# Tuning an antibody Fv against a Halarchaeum zinc-finger protein

The target is a transcription factor zinc-finger domain-containing protein from Halarchaeum.

Target sequence: MRATTVECPRCEATHEFFLQDEERHLRQCPDCDGWFVFAETRTGVERTALDDPATCPVADCEERVDADDLPAHIVATHDGALD

Starting Fv, numbered sequentially along each chain: VH: DVQLQESGPSLVKPSQTLSLTCSVTGDEDEDEFWSWIRKFPGNRLEYMGYVDPSGKANYNPSLKSRISITRDTSKNQYYLDLNSVTTEDTATYYCANLGGDYWGQGTLVTVSA VL: DIVLTQSPATLSVTPGNSVSLSCRASQSVGNYLHWYQQKSHESPRLLIKYASERASGIPSRFRGRGRGTRFRLSINSVETEDFGMYFCQQVTVMPLTFGGGTKLEIK

Predicted complex (target, then binder):
């Protein structure tokens, strides 16, 4: 587990987030409740606000993902259960 | 196995600095983050902050002007300093690794005139 | 700060029966949620990490589930050694806040 400092792309509040081994991290801002995705780069952090992240429809998953990533999430995590 | 033990005074006067030491023994991971947590009367737990392997610390904003967490890697010791204490700082203080796998036994610190 | 609300505050159970404890987060923490047990005069003991992964040496009767804002800890066939306090902790963002706890007691 590692930590990194990220500024919210909406309200500019700065937060210390803890990360696992993923490249892209979907988080909800503790200050403004806005959703955003971030990724660590060689020189910093890239971040993008999300207006409405998707919720995985597979029963009992409830994972929130960038809508563009939902098909890949289902294939990788649920073996394509929803086609 | 990894063992943690807190040490320091059990009684501190208001306005003084509370200083505690966490001593770590056993086969610890050099890349470990070390935390301080306190438990108030009434079973409320508060995460105080951590120090990372490089010696960089991060603190609960509620304590940021009063807290310092440091380490001495050569001694496997981790330190908590809490300045300007009041009776509201009376609690059992724990050190733990960030993952929560290892905890000290806790030390009760009473702040009283 | 992310607030974790645990319910019920107290849960009475006869040994051998099963229970389920709730932890609700004020906003999404993903799977970044740990569960601890704390008995009187002892330190917290890690039970579940990352919502569903049992910590080393934890009996299989302890099971965690949930993601986002709603989490549950299940204890199947409660044993007398299981009575005590249970806390959830979110580990996604500083400060790494704890829930208020659920007391599991003998009925």
């Amino acid at each position: 587990m590692r930590a990194t400092t990220v500024e919210c792309p909406r309200c500019e509040a700065t937060h210390e987030f803890f990360l696992q081994d993923e490249e892209r991290h979907l988080r909800q801002c503790p200050d403004c409740d806005g959703w955003f995705v971030f990724a660590e780069t060689r020189t910093g952090v890239e971040r993008t606000a999300l207006d409405d992240p998707a919720t995985c429809p597979v029963a009992d998953c409830e994972e929130r993902v960038d809508a563009d990533d939902l098909p890949a999430h289902i294939v990788a995590t649920h073996d394509g259960a929803l086609d | 196995d990894v063992q943690l033990q807190e040490s320091g005074p059990s009684l501190v006067k208001p306005s003084q600095t509370l200083s505690l030491t966490c001593s770590v023994t056993g086969d610890e991971d050099e890349d470990e983050f070390w935390s301080w947590i306190r438990k108030f009367p009434g079973n409320r737990l508060e995460y105080m902050g951590y120090v990372d392997p490089s010696g960089k610390a991060n603190y609960n904003p509620s304590l940021k002007s009063r807290i310092s967490i440091t380490r001495d890697t050569s001694k496997n010791q981790y330190y908590l300093d809490l300045n300007s204490v009041t009776t509201e700082d009376t609690a059992t203080y724990y050190c733990a690794n960030l993952g929560g796998d290892y905890w000290g036994q806790g030390t009760l610190v009473t702040v009283s005139a | 700060d992310i607030v974790l609300t645990q319910s019920p505050a107290t849960l009475s159970v006869t040994p051998g029966n099963s229970v389920s404890l709730s932890c609700r987060a004020s906003q999404s923490v993903g799977n970044y949620l740990h569960w601890y047990q704390q008995k009187s005069h002892e330190s917290p003991r890690l039970l579940i990490k990352y919502a569903s992964e049992r910590a080393s040496g934890i009996p299989s009767r302890f099971r965690g589930r949930g993601r986002g804002t709603r989490f549950r800890l299940s204890i199947n066939s409660v044993e007398t050694e299981d009575f005590g306090m249970y806390f959830c902790q979110q580990v996604t963002v500083m400060p790494l806040t704890f829930g208020g706890g659920t007391k599991l007691e003998i009925k």

All structures and effects on binding described here are computer predictions, not measurements.

## 1. VL T92S

VL Thr92, in CDR-L3, pairs its backbone with that of target Phe18 and hydrogen-bonds to target Arg27. (Binder residues are marked VH or VL throughout; unmarked ones belong to the target.) Swapping it for serine is predicted to be beneficial.

Serine keeps these bonds and adds one from its backbone to Arg27, while VL Val93 loses contact with His15. Removing the methyl group may let the loop settle closer to the arginine. This variant becomes the parent sequence, the base for further swaps.

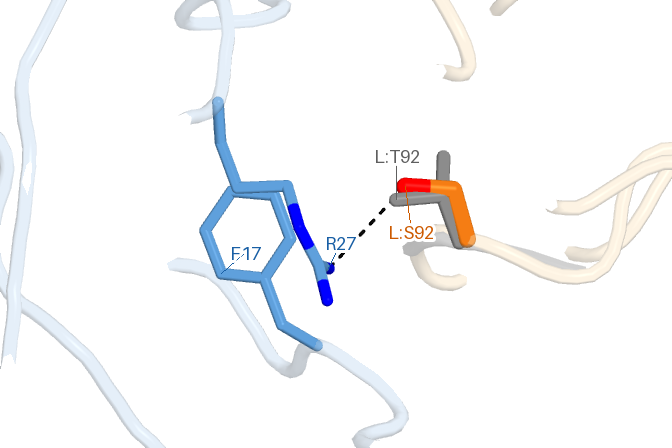
VL T92S beside target Phe17 and Arg27, with the old side chain gray, the new one orange and target residues blue. In every panel, a dashed line is a polar contact in that particular model; only those that persist from model to model count as bonds in the text.

## 2. VH F33Y; VL Q27N, Y32F

VH Phe33 rests against Ala3 and Phe18. In CDR-L1, VL Gln27 touches Gln28 and hydrogen-bonds to Asp33 and the Cys29 backbone. VL Tyr32 lies against Leu19, Gln20 and Arg27, bonding to Arg27 and the Gln20 backbone. Together the swaps are predicted to be neutral, so the parent sequence stays.

VH Tyr33 reaches Arg2 and bonds to the Ala3 backbone, and VL Asn27 preserves the glutamine's contacts. VL Phe32 keeps the packing but loses the hydrogen bonds. Gains and losses may cancel, or each may be small.

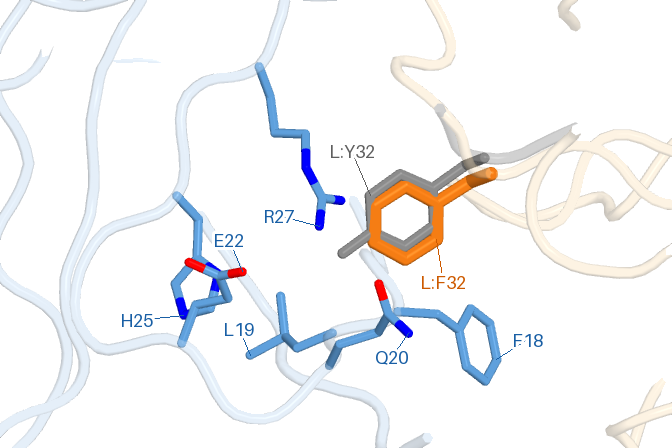
VL Y32F among target Leu19, Gln20 and Arg27.

## 3. VL Y32S

Serine replaces the VL Tyr32 ring that covers Leu19, Gln20 and Arg27. The variant is a poorer predicted binder and is dropped.

The short side chain only grazes Gln20. A hydroxyl apparently cannot make up for the ring's reach and broad surface.

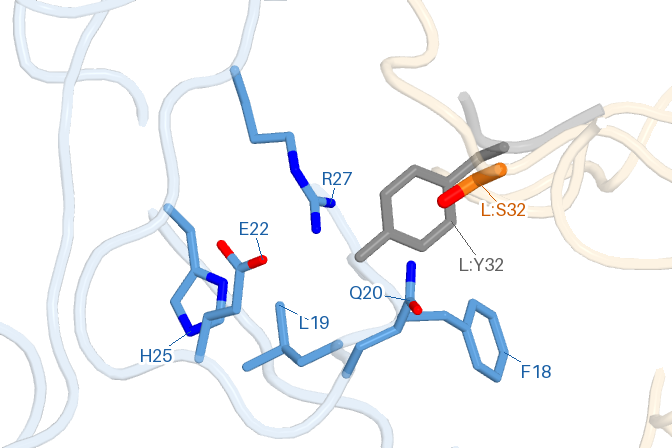
VL Y32S with target Leu19, Gln20 and Arg27 nearby.

## 4. VH Y50A, L98T; VL Q27V, L96E

VH Tyr50, VH Leu98 and VL Leu96 all touch Phe18. The tyrosine also bonds to Glu16, VH Leu98 meets Met1, and VL Gln27 bonds to Cys29 and Asp33. This combination is predicted to bind far worse and is discarded.

VH Ala50 has no lasting contact, and VL Val27 loses the hydrogen bonds, while VH Thr98 retains its neighbors. VL Glu96 puts a charge against the nonpolar Phe18 ring, which is probably costly, though no swap is isolated here.

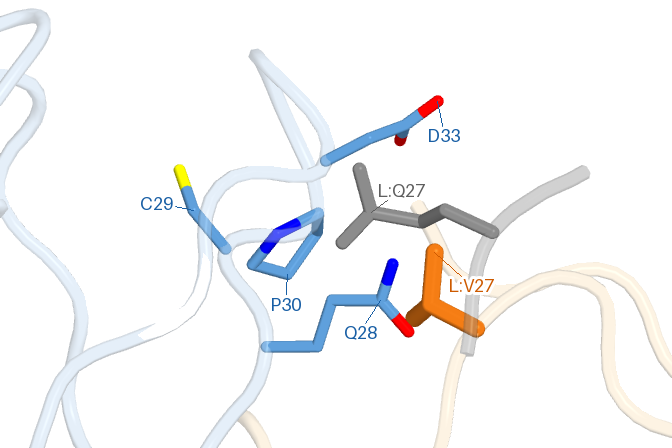
VL Q27V facing target Gln28, Cys29, Pro30 and Asp33.

## 5. VH F33Y, Y50I; VL Y32V

Three aromatic residues change: VH Phe33 by Ala3 and Phe18, VH Tyr50 by Glu16 and Phe18, and VL Tyr32 by Leu19, Gln20 and Arg27. The set is expected to hurt greatly, leaving the parent sequence in place.

VH Tyr33 again bonds to Ala3, and VH Lys56 gains a salt bridge to Glu16, but VH Ile50 and VL Val32 scarcely reach the target. Losing those two rings likely outweighs the gains.

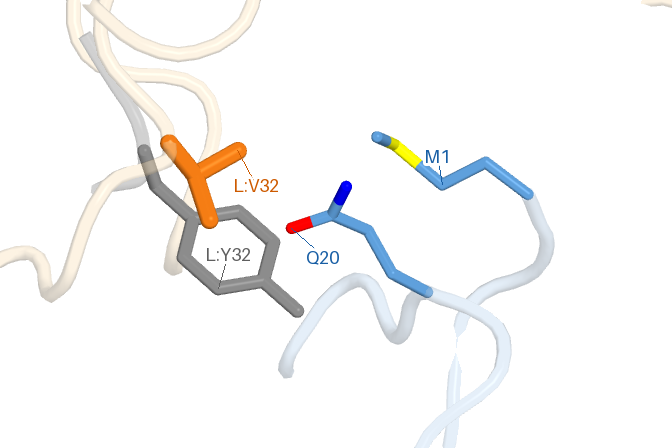
VL Y32V near target Met1 and Gln20, with the old binder overlaid on the new pose.

## 6. VL S28N, Y32R, Y50R, V93I

VL Ser28 contacts Gln28 and Trp35, and VL Val93 meets Phe17 and Pro30. VL Tyr32 covers Leu19, Gln20 and Arg27, while VL Tyr50 touches Met1 and Gln20. These swaps are predicted to be strongly deleterious and are not kept.

No reliable bound arrangement emerges, so contacts cannot explain the result. Exchanging two rings for flexible, charged arginines is one plausible cause.

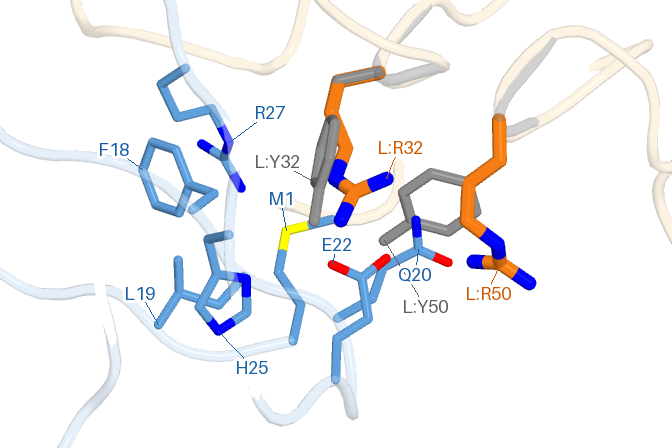
VL Y32R and Y50R overlaid on the earlier pose, near target Met1, Leu19, Gln20 and Arg27.

## 7. VH N58K, L98A; VL Q27N, Y50F

VH Asn58 only brushes Glu16, and VH Leu98 touches Met1 and Phe18. VL Gln27 bonds to Cys29 and Asp33, and VL Tyr50 lies against Met1 and Gln20. The variant is a better predicted binder, and all four swaps enter the parent sequence.

VH Lys58 now lies against Glu16, VL Asn27 keeps the hydrogen bonds, and VL Phe50 retains Gln20. VH Ala98 makes only faint contact. Elsewhere, VH Phe33 reaches Arg2 and VL Arg65 reaches Ala81. A positive charge beside Glu16 may contribute, but the credit belongs to the set.

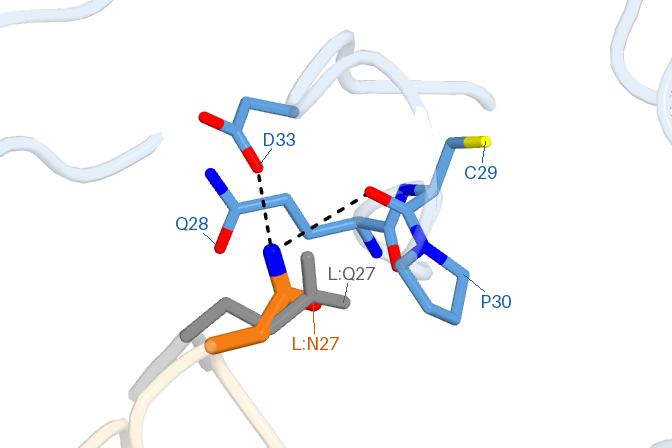
VL Q27N beside target Gln28, Cys29 and Asp33, with the old binder overlaid on the new pose.

## 8. VH D31L; VL Y32V, V93G

VH Asp31 has no stable partner on the target. VL Tyr32 covers Leu19, Gln20 and Arg27, and VL Val93 sits among His15, Phe17 and Pro30. With these swaps the Fv is predicted to bind much worse, so none is retained.

The modelled placement is too uncertain to read contacts from. Removing packing surface from both CDR-L1 and CDR-L3 is a likely cause, and glycine may also loosen its loop.

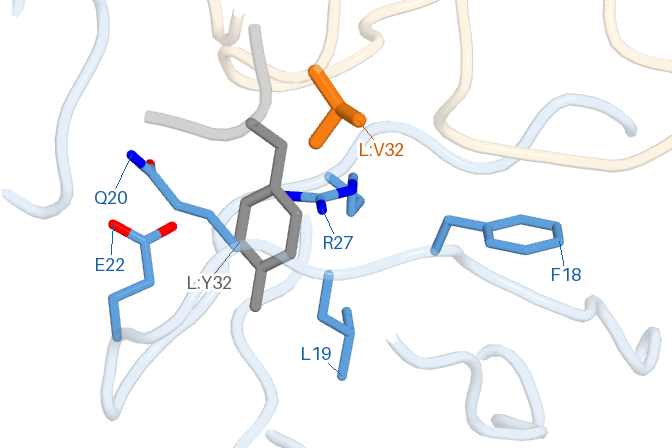
VL Y32V shown with target Leu19, Gln20 and Arg27.

## 9. VL Y32D

Aspartate takes the place of VL Tyr32 against Leu19, Gln20 and Arg27. The swap is expected to hurt and is set aside.

VL Asp32 hydrogen-bonds to Gln20 but loses the packing and forms no salt bridge with Arg27. VL Arg67 also loses its hold on Asp69. Alongside the serine and phenylalanine variants, this suggests that the ring matters more here than polar bonding.

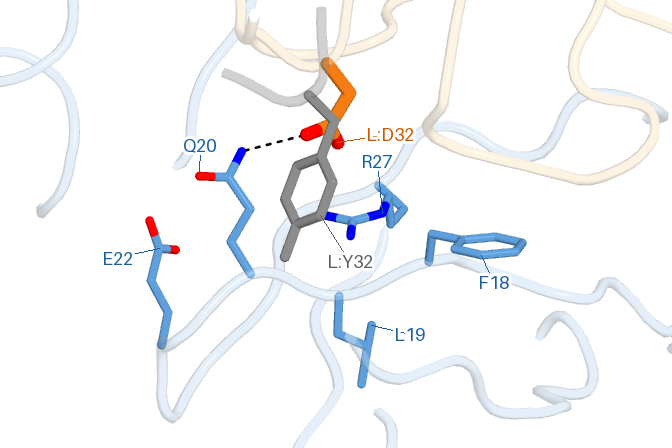
VL Y32D alongside target Gln20, Glu22 and Arg27.

## 10. VH F33W, Y50N; VL N27F

VH Phe33 touches Met1, Arg2, Ala3 and Phe18, VH Tyr50 spans Glu16 and Phe18, and VL Asn27 bonds to Cys29 and Asp33. The result is a far poorer predicted binder, and the parent sequence stands.

VH Trp33 keeps only Arg2 and Ala3, while VH Asn50 loses Glu16 and hardly meets Phe18. VL Phe27 lies against Gln28, Pro30 and Asp33 without hydrogen bonds. Uncovering Phe18 and losing polar bonds probably both contribute.

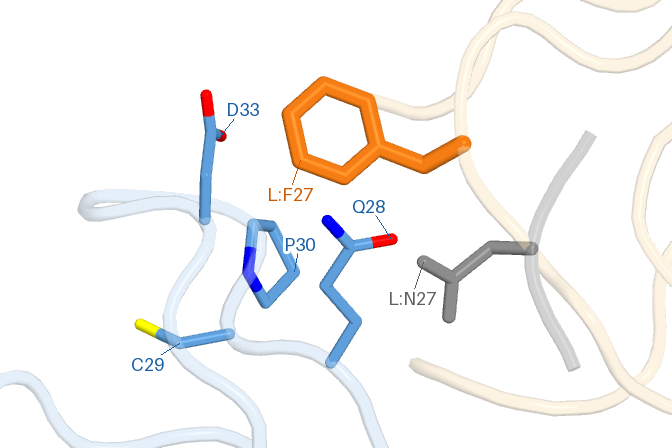
VL N27F next to target Gln28, Cys29, Pro30 and Asp33.

## 11. VH F33W, K58S; VL F50Y, L96P

VH Phe33 contacts the target's N-terminal residues and Phe18. VH Lys58 meets Glu16, VL Phe50 meets Gln20, and VL Leu96 meets Phe18. The variant is predicted to bind about as well as the parent sequence and is not adopted.

VH Trp33 holds the N-terminus but leaves Phe18, which VL Pro96 still touches. VH Ser58 hydrogen-bonds to Glu16, and VL Tyr50 stays on Gln20. Compact, nonpolar proline seems an adequate substitute for leucine. Tryptophan's tolerance here points suspicion at the other swaps in variant 10.

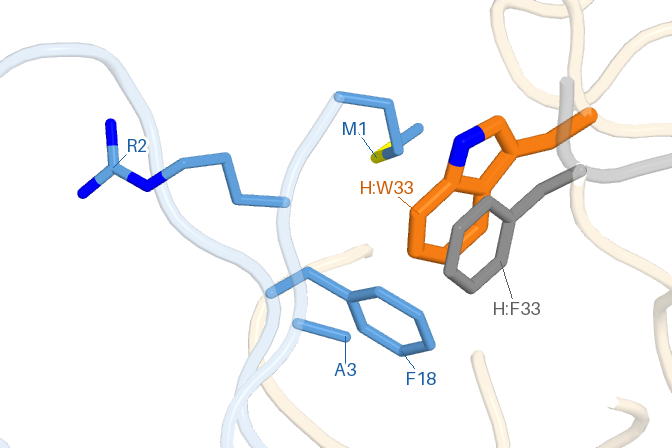
VH F33W with target Met1, Arg2, Ala3 and Phe18.

## 12. VL F50N

VL Phe50, in CDR-L2, leans on Gln20. Swapping it for asparagine is predicted to be neutral, so phenylalanine stays.

VL Asn50 hydrogen-bonds to the same glutamine. A polar bond apparently serves about as well as ring packing at this position.

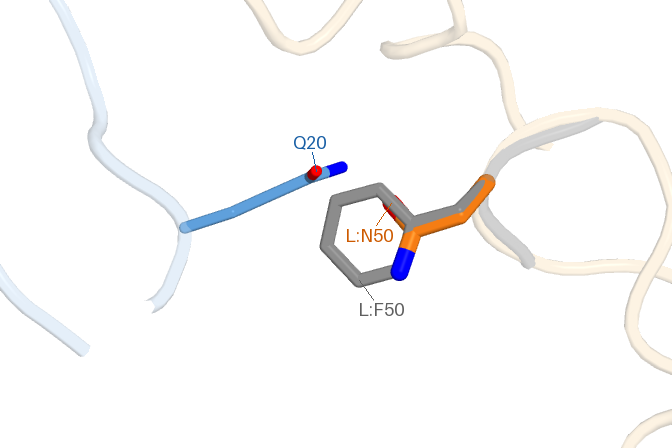
VL F50N beside target Gln20.

## 13. VL L96W

VL Leu96, which touches Phe18 from CDR-L3, becomes tryptophan. This swap is predicted to be highly deleterious and is rejected.

VL Trp96 contacts Met1 as well as Phe18, but VH Phe33 loses Arg2 and Ala3. The bulky ring probably crowds the space around Phe18 and displaces the target's N-terminus. Extra contact at one position can come at a neighbor's expense.

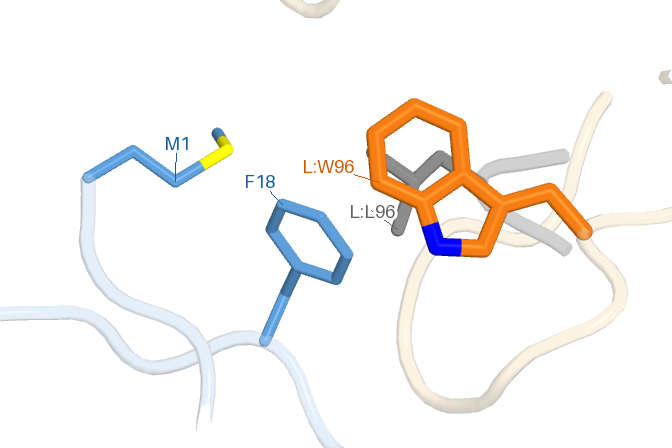
VL L96W near target Met1 and Phe18.

## 14. VH D31N

VH Asp31, in CDR-H1, makes no persistent target contact. Its swap to asparagine is expected neither to help nor to hurt, and the parent sequence is unchanged.

VH Asn31 merely skims Met1, so the position seems too peripheral for this loss of charge to matter.

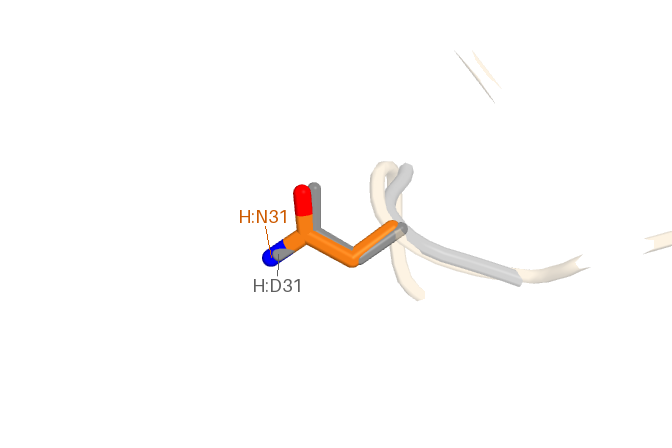
VH D31N, with no target residue close enough to draw.

## 15. VH F33Y; VL G30I, N31K

VH Phe33 touches Met1, Arg2, Ala3 and Phe18. VL Gly30 has no regular contact, and VL Asn31 hydrogen-bonds to Gln20. The variant is predicted to bind better and becomes the parent sequence.

VH Tyr33 bonds to the Ala3 backbone. VL Ile30 reaches the hydrophobic pair Leu26 and Trp35, and VL Lys31 keeps Gln20 while adding a salt bridge to Glu22. VL Tyr32 gives up its hydrogen bonds and its contact with Gln20. The new packing and charge pairing plausibly outweigh that loss, though their shares cannot be separated.

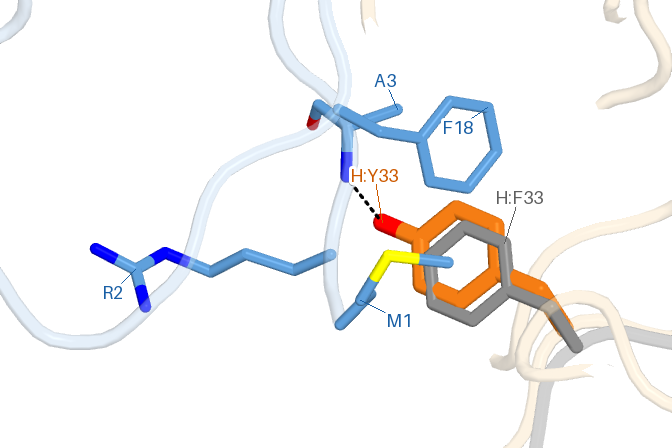
VH F33Y among target Met1, Arg2, Ala3 and Phe18.

## 16. VH G99Y; VL N27L, L96Y

VH Gly99 lies just within reach of Met1, VL Asn27 bonds to Cys29 and Asp33, and VL Leu96 rests on Phe18. The swaps are expected to hurt severely and are not carried forward.

VH Tyr99 meets Met1, and VL Leu27 packs without hydrogen bonds. VL Tyr96 touches Phe18, but VH Tyr33 and VH Tyr50 both lose it. This resembles the crowding inferred for VL Trp96, although the other swaps may share the blame.

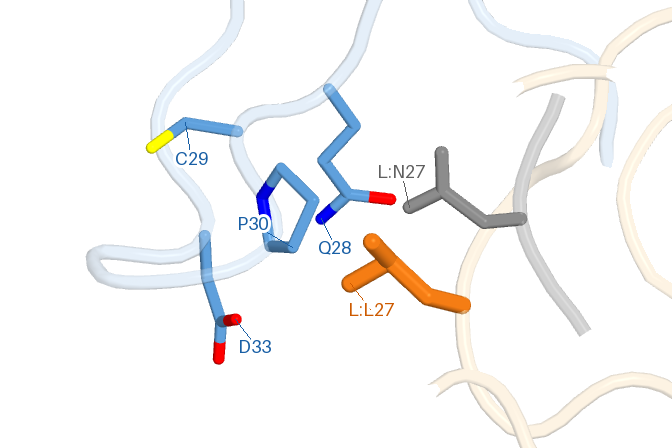
VL N27L opposite target Gln28, Cys29, Pro30 and Asp33.

## What the predictions favor

Variant 15 is the best overall and is predicted to bind far better than the starting Fv. It carries VH F33Y, N58K and L98A with VL Q27N, G30I, N31K, Y50F and T92S.

Final sequence: VH: DVQLQESGPSLVKPSQTLSLTCSVTGDEDEDEYWSWIRKFPGNRLEYMGYVDPSGKAKYNPSLKSRISITRDTSKNQYYLDLNSVTTEDTATYYCANAGGDYWGQGTLVTVSA VL: DIVLTQSPATLSVTPGNSVSLSCRASNSVIKYLHWYQQKSHESPRLLIKFASERASGIPSRFRGRGRGTRFRLSINSVETEDFGMYFCQQVSVMPLTFGGGTKLEIK

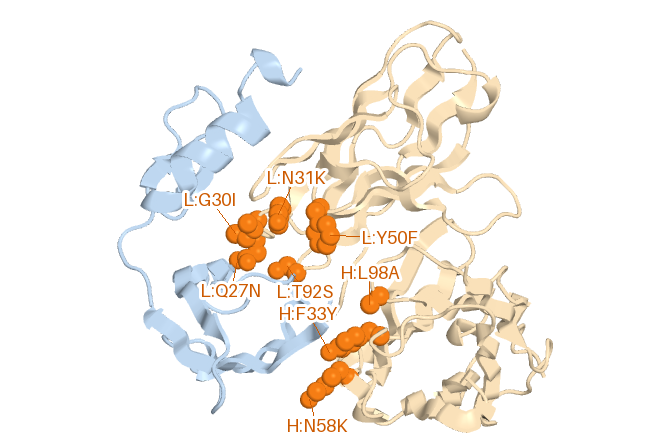
The final complex, with the target pale blue, the binder pale orange and side chains that differ from the start as orange spheres.

The modelled interface centers on the target strand bearing Glu16 and Phe18. VL Ser92 and VL Met94 pair with its backbone, while VH Tyr33, VH Tyr50 and VL Leu96 gather around Phe18. The predictions favor serine over threonine at VL 92, aromatic rings at VH 33 and VH 50, and a compact nonpolar residue at VL 96.

In CDR-L1, they favor a ring at VL 32 against Arg27, an amide at VL 27 for Cys29 and Asp33, and a hydrophobic residue at VL 30 for Leu26 and Trp35. Lysines at VH 58 and VL 31 complement Glu16 and Glu22. The unchanged VL framework adds salt bridges from VL Arg65 to Asp83 and from VL Arg67 to Asp69. VH 31 and VL 50 both tolerate asparagine.

Many of these preferences rest on grouped swaps, as does the case against nonpolar residues at VL 27 or smaller ones at VH 50. The clearest predicted warnings come from single swaps: avoid small polar replacements for the ring at VL 32, and avoid a bulky ring at VL 96.